# Antibody variants against Yersinia general secretion pathway protein C

Target, general secretion pathway protein C: MAEEIKNTIFFKRKYKEDDKEIIIEFENILNSPLYTGILKLVGVLEHTDKASSIAILEFKRKQNLYLEGDKIDAITIIKILKDRIIVNENGGYYTLVIL

Starting antibody Fv, with heavy (HC) and light (LC) chains each numbered sequentially: VH: EVQLVESGGGLVQPGGSLRLSCAASGFTLNYYILNWVRQAPGKGLEWVGEIIIGGKKSTTHYAESVKGRFTISRDDSKNSLYLQMNSLKTEDTAVYYCARLGPFDLFGRSNFYNEAPWGQGTTVTVSS VL: DIVMTQTPLSLSVTPGQPASISCKSSQSLVDEDGRSVLNWVLQKPGQSPQRLIYEASNRDSGVPDRFSGSGSGTDFTLKISRVEAEDVGVYYCMQEYDELTFGQGTKLEIK

Computed backbone of the complex, before any changes:
Amino acid sequence: MAEEIKNTIFFKRKYKEDDKEIIIEFENILNSPLYTGILKLVGVLEHTDKASSIAILEFKRKQNLYLEGDKIDAITIIKILKDRIIVNENGGYYTLVIL
Amino acid sequence: EVQLVESGGGLVQPGGSLRLSCAASGFTLNYYILNWVRQAPGKGLEWVGEIIIGGKKSTTHYAESVKGRFTISRDDSKNSLYLQMNSLKTEDTAVYYCARLGPFDLFGRSNFYNEAPWGQGTTVTVSS
Amino acid sequence: DIVMTQTPLSLSVTPGQPASISCKSSQSLVDEDGRSVLNWVLQKPGQSPQRLIYEASNRDSGVPDRFSGSGSGTDFTLKISRVEAEDVGVYYCMQEYDELTFGQGTKLEIK
Repeated sequence: MAEEIKNTIFFKRKYKEDDKEIIIEFENILNSPLYTGILKLVGVLEHTDKASSIAILEFKRKQNLYLEGDKIDAITIIKILKDRIIVNENGGYYTLVIL
Repeated sequence: EVQLVESGGGLVQPGGSLRLSCAASGFTLNYYILNWVRQAPGKGLEWVGEIIIGGKKSTTHYAESVKGRFTISRDDSKNSLYLQMNSLKTEDTAVYYCARLGPFDLFGRSNFYNEAPWGQGTTVTVSS
Repeated sequence: DIVMTQTPLSLSVTPGQPASISCKSSQSLVDEDGRSVLNWVLQKPGQSPQRLIYEASNRDSGVPDRFSGSGSGTDFTLKISRVEAEDVGVYYCMQEYDELTFGQGTKLEIK
């Protein structure tokens, strides 16, 4: 799953050695470990290319709608994808999938 | 709406300096490749340089014609890029565009964000 | 540097007739996923450039279906099946396989 995502975008261009640390950073984000905390991804509502995607997240038994950049306690929503989201919690990246 | 807006162009003497800005809205710069491209009067498009933007790190590459004179930087607080141009020459006279030319960011293909905006350009004239 | 060569450099077309623009690269533009990283860009008079085609054959949103891109590797073609007055401008091919390079441009005019 994470490996398929990393094969689609960043490697379209010729690899350059001085880009190595950026490439490693992207790979780490794409291969982020699964989030195991209390926040649950319920669904994703994809919009047109002119509107933001919306994540539906459950936190403390309440469901709310969230955009990229939104915060929930110490968690920032980094990217909303077709079937998952990537978050940052206290400097670490994590993947939430629909359970 | 995804937009790029250039500013900071003007008239400058040979040997002078100028800083261009490219303000992004509708997306954050992280995990994109952004380019500066220029067009001299009556000429075609010419690549100037790129910035590959990670989370906190970035790398830059430049055309030989500007290497050592031009520097691309980022300002995350303003979601903006800068092109610092030093030791300007008359042949640097052009309209300067910033552009997001890759079809997607690192995550974008799965989200179908395949916009490739160009700014409207800012004019730099290097003349005595 | 990857050299991009466009032909013709100028094209004068009667409205309703087809047009074809060739682009050749000095080396293969095929990435590790088998995609040709070749774009077509149109600059209308007095405007900034705008992408029409990405990855050789994919039309951008809002681009009329009379525009089509084809080719792979080093040889690419942009076709306009029925040229209209609003198609006037300069067409560039450009590669994103490595640091950007552009063809010389093809100026399309209406007879």

All structures and binding effects here are model predictions, and experiments might show otherwise.

## 1. HC K56N + HC N111D

Would HC K56N + HC N111D likely compromise the binder's hold on the target? Unlikely; the hold probably stays the same, and the starting design remains the parent, the best design so far.

HC position 56 only grazes target E25 with either side chain. In CDR-H3, HC N111 hydrogen-bonds to the backbone of target I80, whereas aspartate rests against target K82. The binder shifts and HC F107 leaves target L30, so the changes may offset one another.

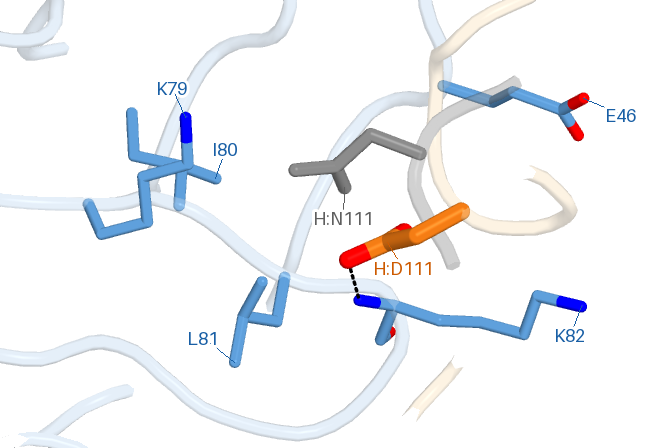
HC N111D near target I80 and K82, with the old side chain gray, the new one orange and target residues blue. Throughout, dashed lines are the polar contacts of just the one model drawn; some don't hold up in repeat predictions, and the text doesn't count them.

## 2. HC Y31F

Will HC Y31F let the binder engage the target more strongly? Yes, predicted binding is stronger, and this variant becomes the parent.

The CDR-H1 tyrosine lies against target F26 and I29 and hydrogen-bonds to target Y93. Phenylalanine gives up that bond, keeps both packing contacts and adds target I78 and K79. Losing the hydroxyl may let the ring settle better into this largely nonpolar patch.

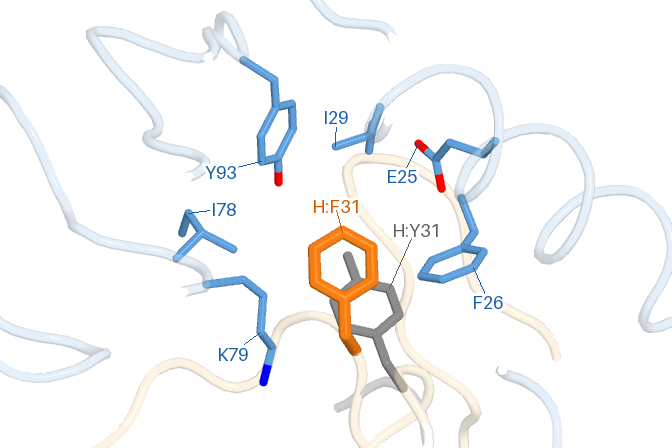
HC Y31F among target F26, I29, I78, K79 and Y93.

## 3. HC G55N + HC G108Y

What would you expect HC G55N + HC G108Y to do to binding strength, if anything? They probably weaken it, so the parent stays.

HC N55 keeps the glycine's backbone hydrogen bond to target E25, packs against target E25, I29 and Y93, and hydrogen-bonds to that tyrosine. HC position 108 goes from brushing target F10 to resting on target L81. The added contacts do not explain the decline, though a shift in pose suggests that one or both glycines help shape their loops.

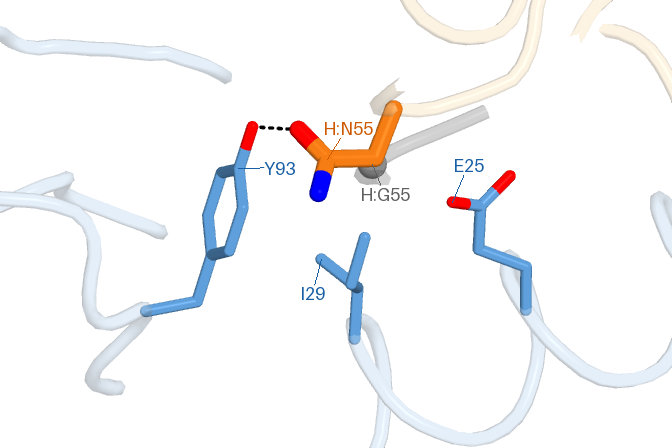
HC G55N beside target E25, I29 and Y93.

## 4. HC F112N + LC Y97I

Does HC F112N + LC Y97I reduce the binder's affinity? No, predicted affinity is about the same, and the parent is unchanged.

HC F112 has no consistent partner, while asparagine hydrogen-bonds to target S52. In CDR-L3, isoleucine loses the tyrosine's packing against target K14 but preserves the hydrogen bond between their backbones. A gain on one chain may balance a loss on the other.

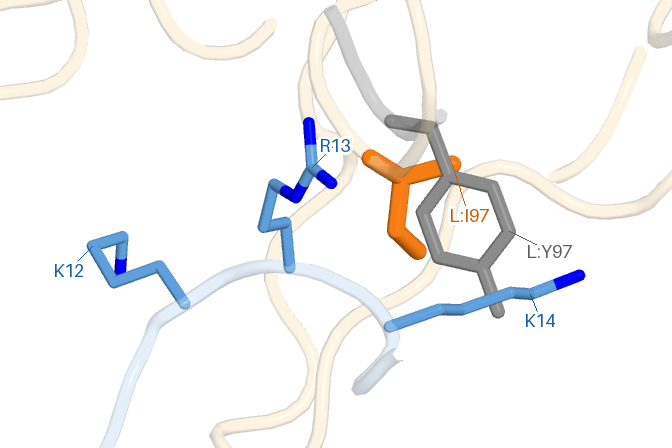
LC Y97I alongside target K12, R13 and K14.

## 5. HC L106F + HC R109D + LC E32D

Would HC L106F + HC R109D + LC E32D likely loosen the binder's hold? Unlikely; the hold probably changes little, and none of the mutations is kept.

HC position 106 trades target F11 for I9. HC R109D removes a salt bridge to target E68 and a hydrogen bond to the target I80 backbone, but also takes a positive charge away from target K79, which may compensate. LC E32D loses only a faint contact with target N7.

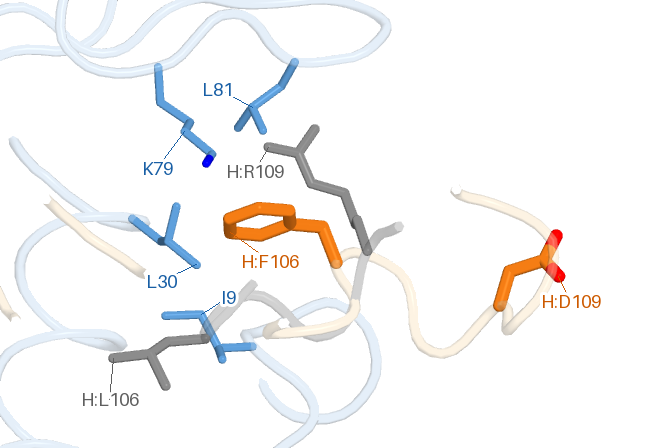
HC L106F + HC R109D near target I9, L30, K79 and L81, with the parent overlaid on the new pose.

## 6. HC G54A + HC Y113V

Will HC G54A + HC Y113V make the binder engage more strongly? Yes, the prediction is stronger binding, and both mutations enter the parent.

In CDR-H2, HC G54 scarcely reaches target I22 and E25, whereas alanine packs against target I22 and F26. HC position 113 contacts target D49 either way. Elsewhere, backbone hydrogen bonds to target E25 disappear and HC H61 gains a hydrogen bond to target D19. The added methyl plausibly suits its nonpolar neighbors, but this pair alone cannot assign credit.

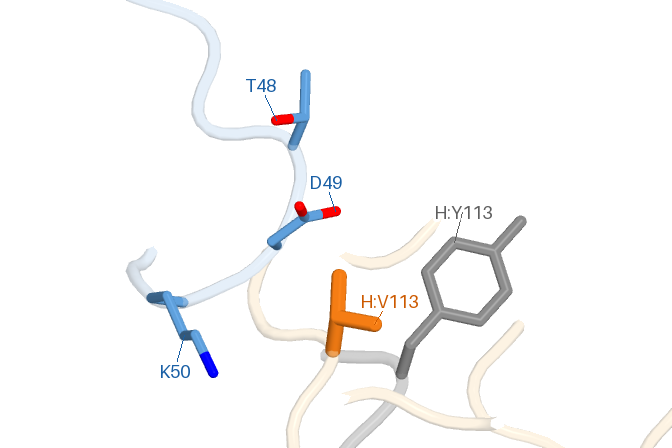
HC Y113V near target T48, D49 and K50, with the parent overlaid on the new pose.

## 7. HC S110I

What, if anything, should HC S110I do to binding strength? It probably weakens it, so serine stays.

Serine lightly touches target H47. Isoleucine instead leans on target L81, and HC V113 loses contact with target D49. The branched side chain may gain its hydrophobic partner at the cost of displacing nearby parts of CDR-H3.

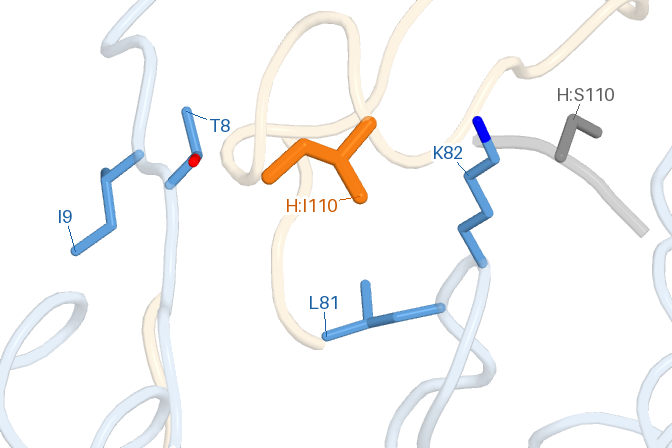
HC S110I near target T8, I9, L81 and K82, with the parent overlaid on the new pose.

## 8. HC R109S

Does HC R109S reduce affinity for the target? No, it raises predicted affinity and joins the parent.

In this parent, arginine lies against target E46, L81 and K82, forming a salt bridge with the glutamate. Serine replaces all of that with a hydrogen bond to target K79. A small, neutral, polar group may suit these lysine-rich surroundings better than a long, positive one.

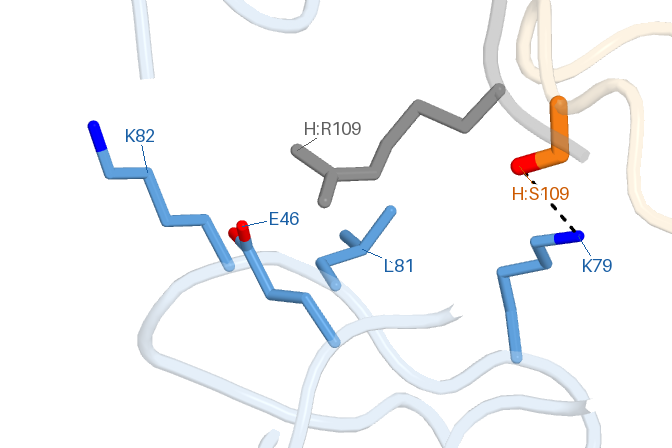
HC R109S among target E46, K79, L81 and K82.

## 9. LC D31M

Would LC D31M likely compromise the hold on the target? Unlikely; the hold probably stays as it is, and the parent keeps aspartate.

Both side chains pack against target K12 from CDR-L1, although HC F104 loses its own contact with that lysine. A negative charge appears dispensable at this position.

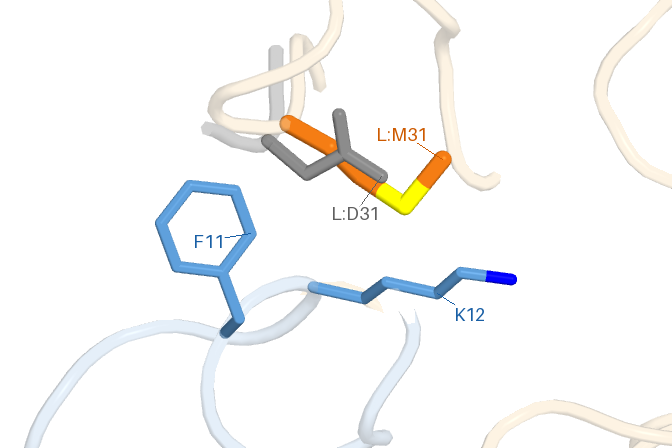
LC D31M beside target F11 and K12.

## 10. HC N114F

Will HC N114F let the binder engage more strongly? No, modelled binding is weaker, and the mutation is dropped.

Asparagine and phenylalanine both merely skim target D49, so the contacts do not explain the loss.

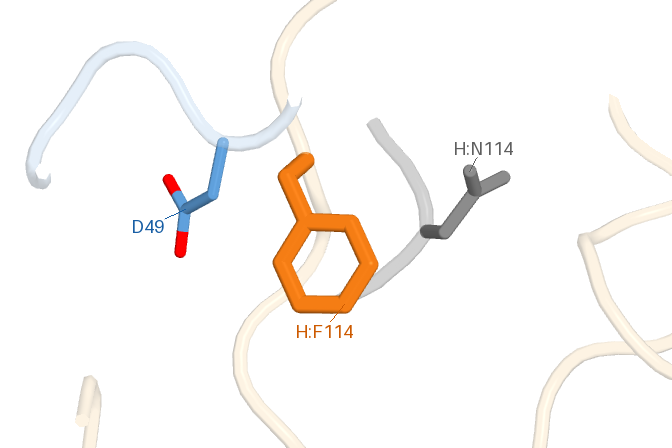
HC N114F near target D49, with the parent overlaid on the new pose.

## 11. HC A54G

What would you expect from HC A54G? It probably weakens binding, so alanine stays.

Glycine gives up the packing against target I22 and F26, and HC S109 loses its hydrogen bond to target K79. Backbone hydrogen bonds from CDR-H2 to target E25 return but apparently do not compensate. This reversal isolates half of variant 6 and supports a contribution from the alanine methyl.

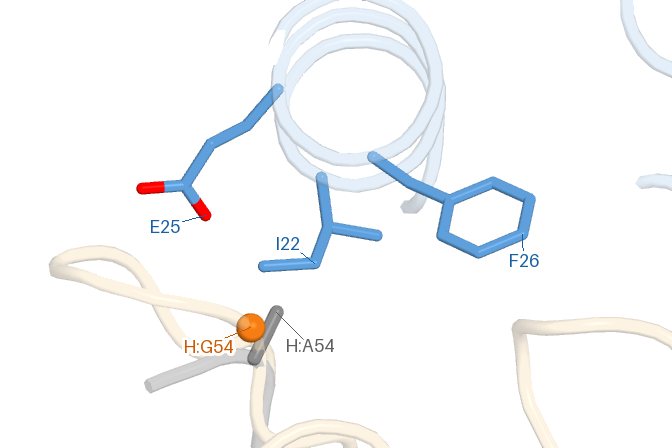
HC A54G beside target I22, E25 and F26.

## 12. HC L106F

Does HC L106F reduce the binder's affinity? Yes, predicted affinity falls sharply, and leucine is retained.

Leucine nestles against target I9, F10 and F26, with a backbone hydrogen bond to target I9. Phenylalanine moves to target L30 and L81, the pose shifts, and HC F107 loses target F26, K79 and I86. The larger ring seems to disrupt this parent's loop arrangement. It is tolerated in variant 5, with a different parent and accompanying mutations, so its cost likely depends on context.

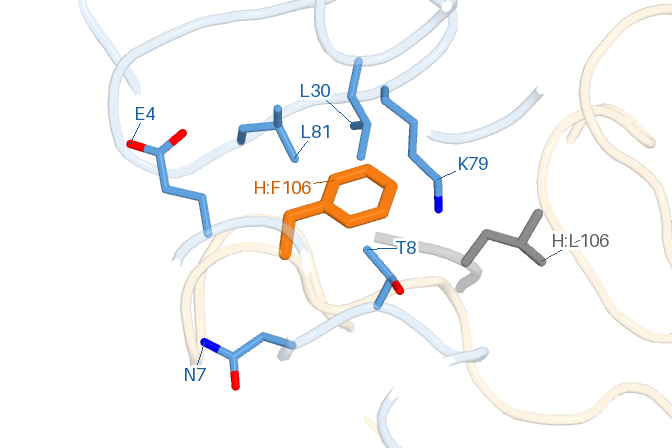
HC L106F near target L30, K79 and L81, with the parent overlaid on the new pose.

## 13. HC F107I

Would HC F107I likely compromise the binder's hold? Yes, probably severely, so the parent stands.

Both side chains contact target F26, L30 and K79, but isoleucine reaches target L81 in place of I86. The hydrogen bond from HC S109 to target K79 also goes. Hydrophobicity alone seems insufficient here, and the ring's reach and flat shape may be what fits.

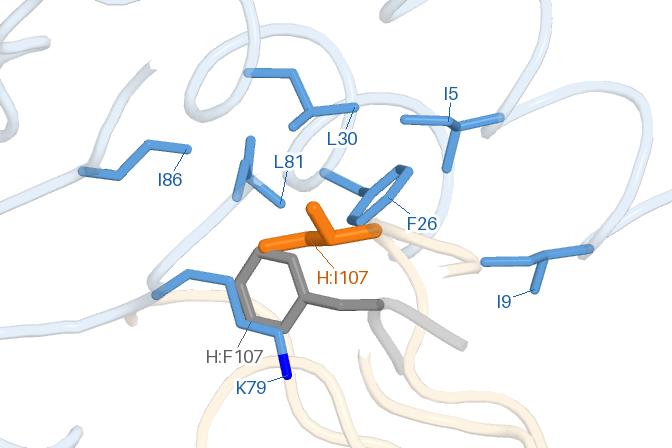
HC F107I among target F26, L30, K79, L81 and I86.

## 14. LC Y97E

Will LC Y97E strengthen engagement with the target? No, binding is predicted to weaken, and the mutation is left out.

Tyrosine lies along target R13 and K14 and shares a backbone hydrogen bond with the latter. Glutamate hardly touches either, despite its complementary charge. Since isoleucine keeps that bond in variant 4 with no net penalty, backbone pairing may matter more here than charge.

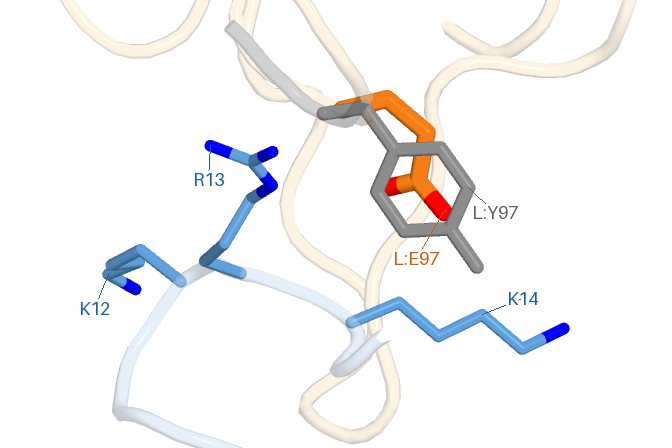
LC Y97E alongside target K12, R13 and K14.

## 15. HC V113Y + LC R35N + LC Y97W

What would you expect HC V113Y + LC R35N + LC Y97W to do to binding? They probably strengthen it, and all three pass into the parent.

LC W97 preserves the tyrosine's contacts with target R13 and K14, including the backbone bond, and extends to target K12. LC R35N removes a positive charge near target K12. HC position 113 goes from grazing target D49 to having no stable contact. Broader packing and reduced repulsion are both plausible causes, but neither is tested alone.

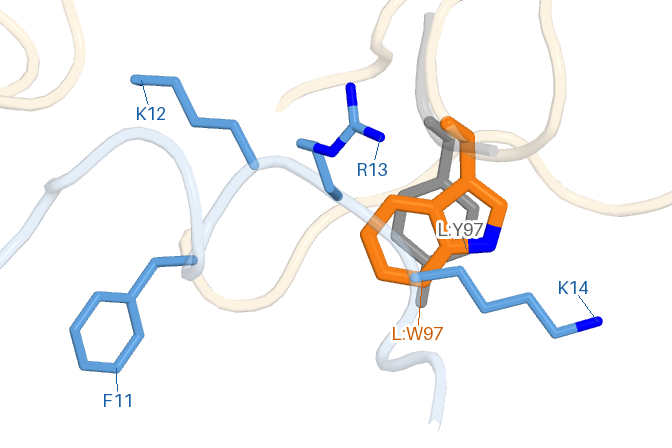
LC Y97W alongside target F11, K12, R13 and K14.

## 16. HC L106F + LC D33Y + LC W97Y

Does HC L106F + LC D33Y + LC W97Y reduce affinity? Yes, computed affinity drops greatly, and the parent is kept.

HC position 106 leaves target I9 and F10 for R13, D19, I22 and I23, while still touching target F26. The binder repositions, and HC F107 loses target K79 and I86. LC Y33 turns faint contacts into packing against target F10 and K12, plus a hydrogen bond to the former's backbone. LC position 97 keeps its partners. The resemblance to variant 12 points toward HC L106F, though the other mutations may contribute.

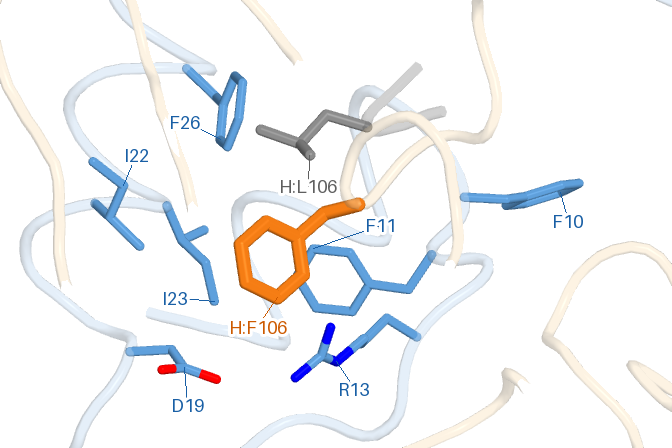
HC L106F among target F10, R13, D19, I22, I23 and F26.

## What the predictions favor

Variant 15 is the best design overall and is predicted to bind far better than the start. It carries HC Y31F + HC G54A + HC R109S + LC R35N + LC Y97W, with HC position 113 back at tyrosine.

Its sequence: VH: EVQLVESGGGLVQPGGSLRLSCAASGFTLNFYILNWVRQAPGKGLEWVGEIIIAGKKSTTHYAESVKGRFTISRDDSKNSLYLQMNSLKTEDTAVYYCARLGPFDLFGSSNFYNEAPWGQGTTVTVSS VL: DIVMTQTPLSLSVTPGQPASISCKSSQSLVDEDGNSVLNWVLQKPGQSPQRLIYEASNRDSGVPDRFSGSGSGTDFTLKISRVEAEDVGVYYCMQEWDELTFGQGTKLEIK

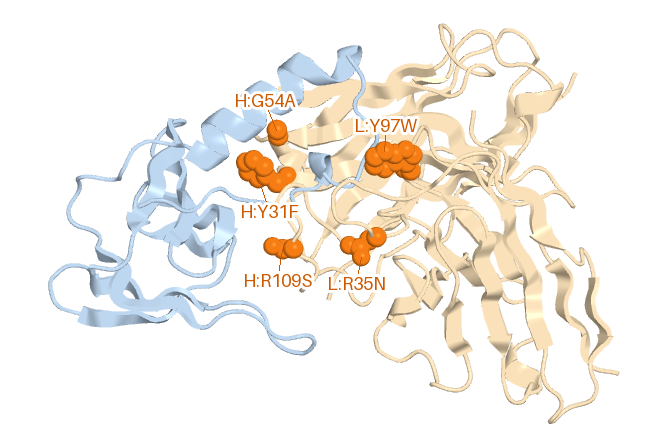
The final complex, with the target pale blue, the binder pale orange and side chains that differ from the start as orange spheres.

The predictions favor closely fitted nonpolar side chains around target F26: phenylalanine at HC 31, alanine at HC 54, leucine at HC 106 and phenylalanine at HC 107. Beside this core, a small polar serine at HC 109 hydrogen-bonds to target K79, which also forms a salt bridge with HC D105.

Along the target's basic stretch, K12, R13 and K14 pair with the acidic LC E55, HC E50 and LC D98, respectively. The favored design combines a broad aromatic residue at LC 97, its backbone bonded to target K14, with a neutral residue at LC 35.

The predictions argue most strongly against phenylalanine at HC 106 in this arrangement and isoleucine at HC 107. They also disfavor glutamate at LC 97, bulky hydrophobic residues at HC 110 or HC 114, and enlarging HC G55 and HC G108 together. Extra contacts are not expected to help if they come at the cost of the core's fit.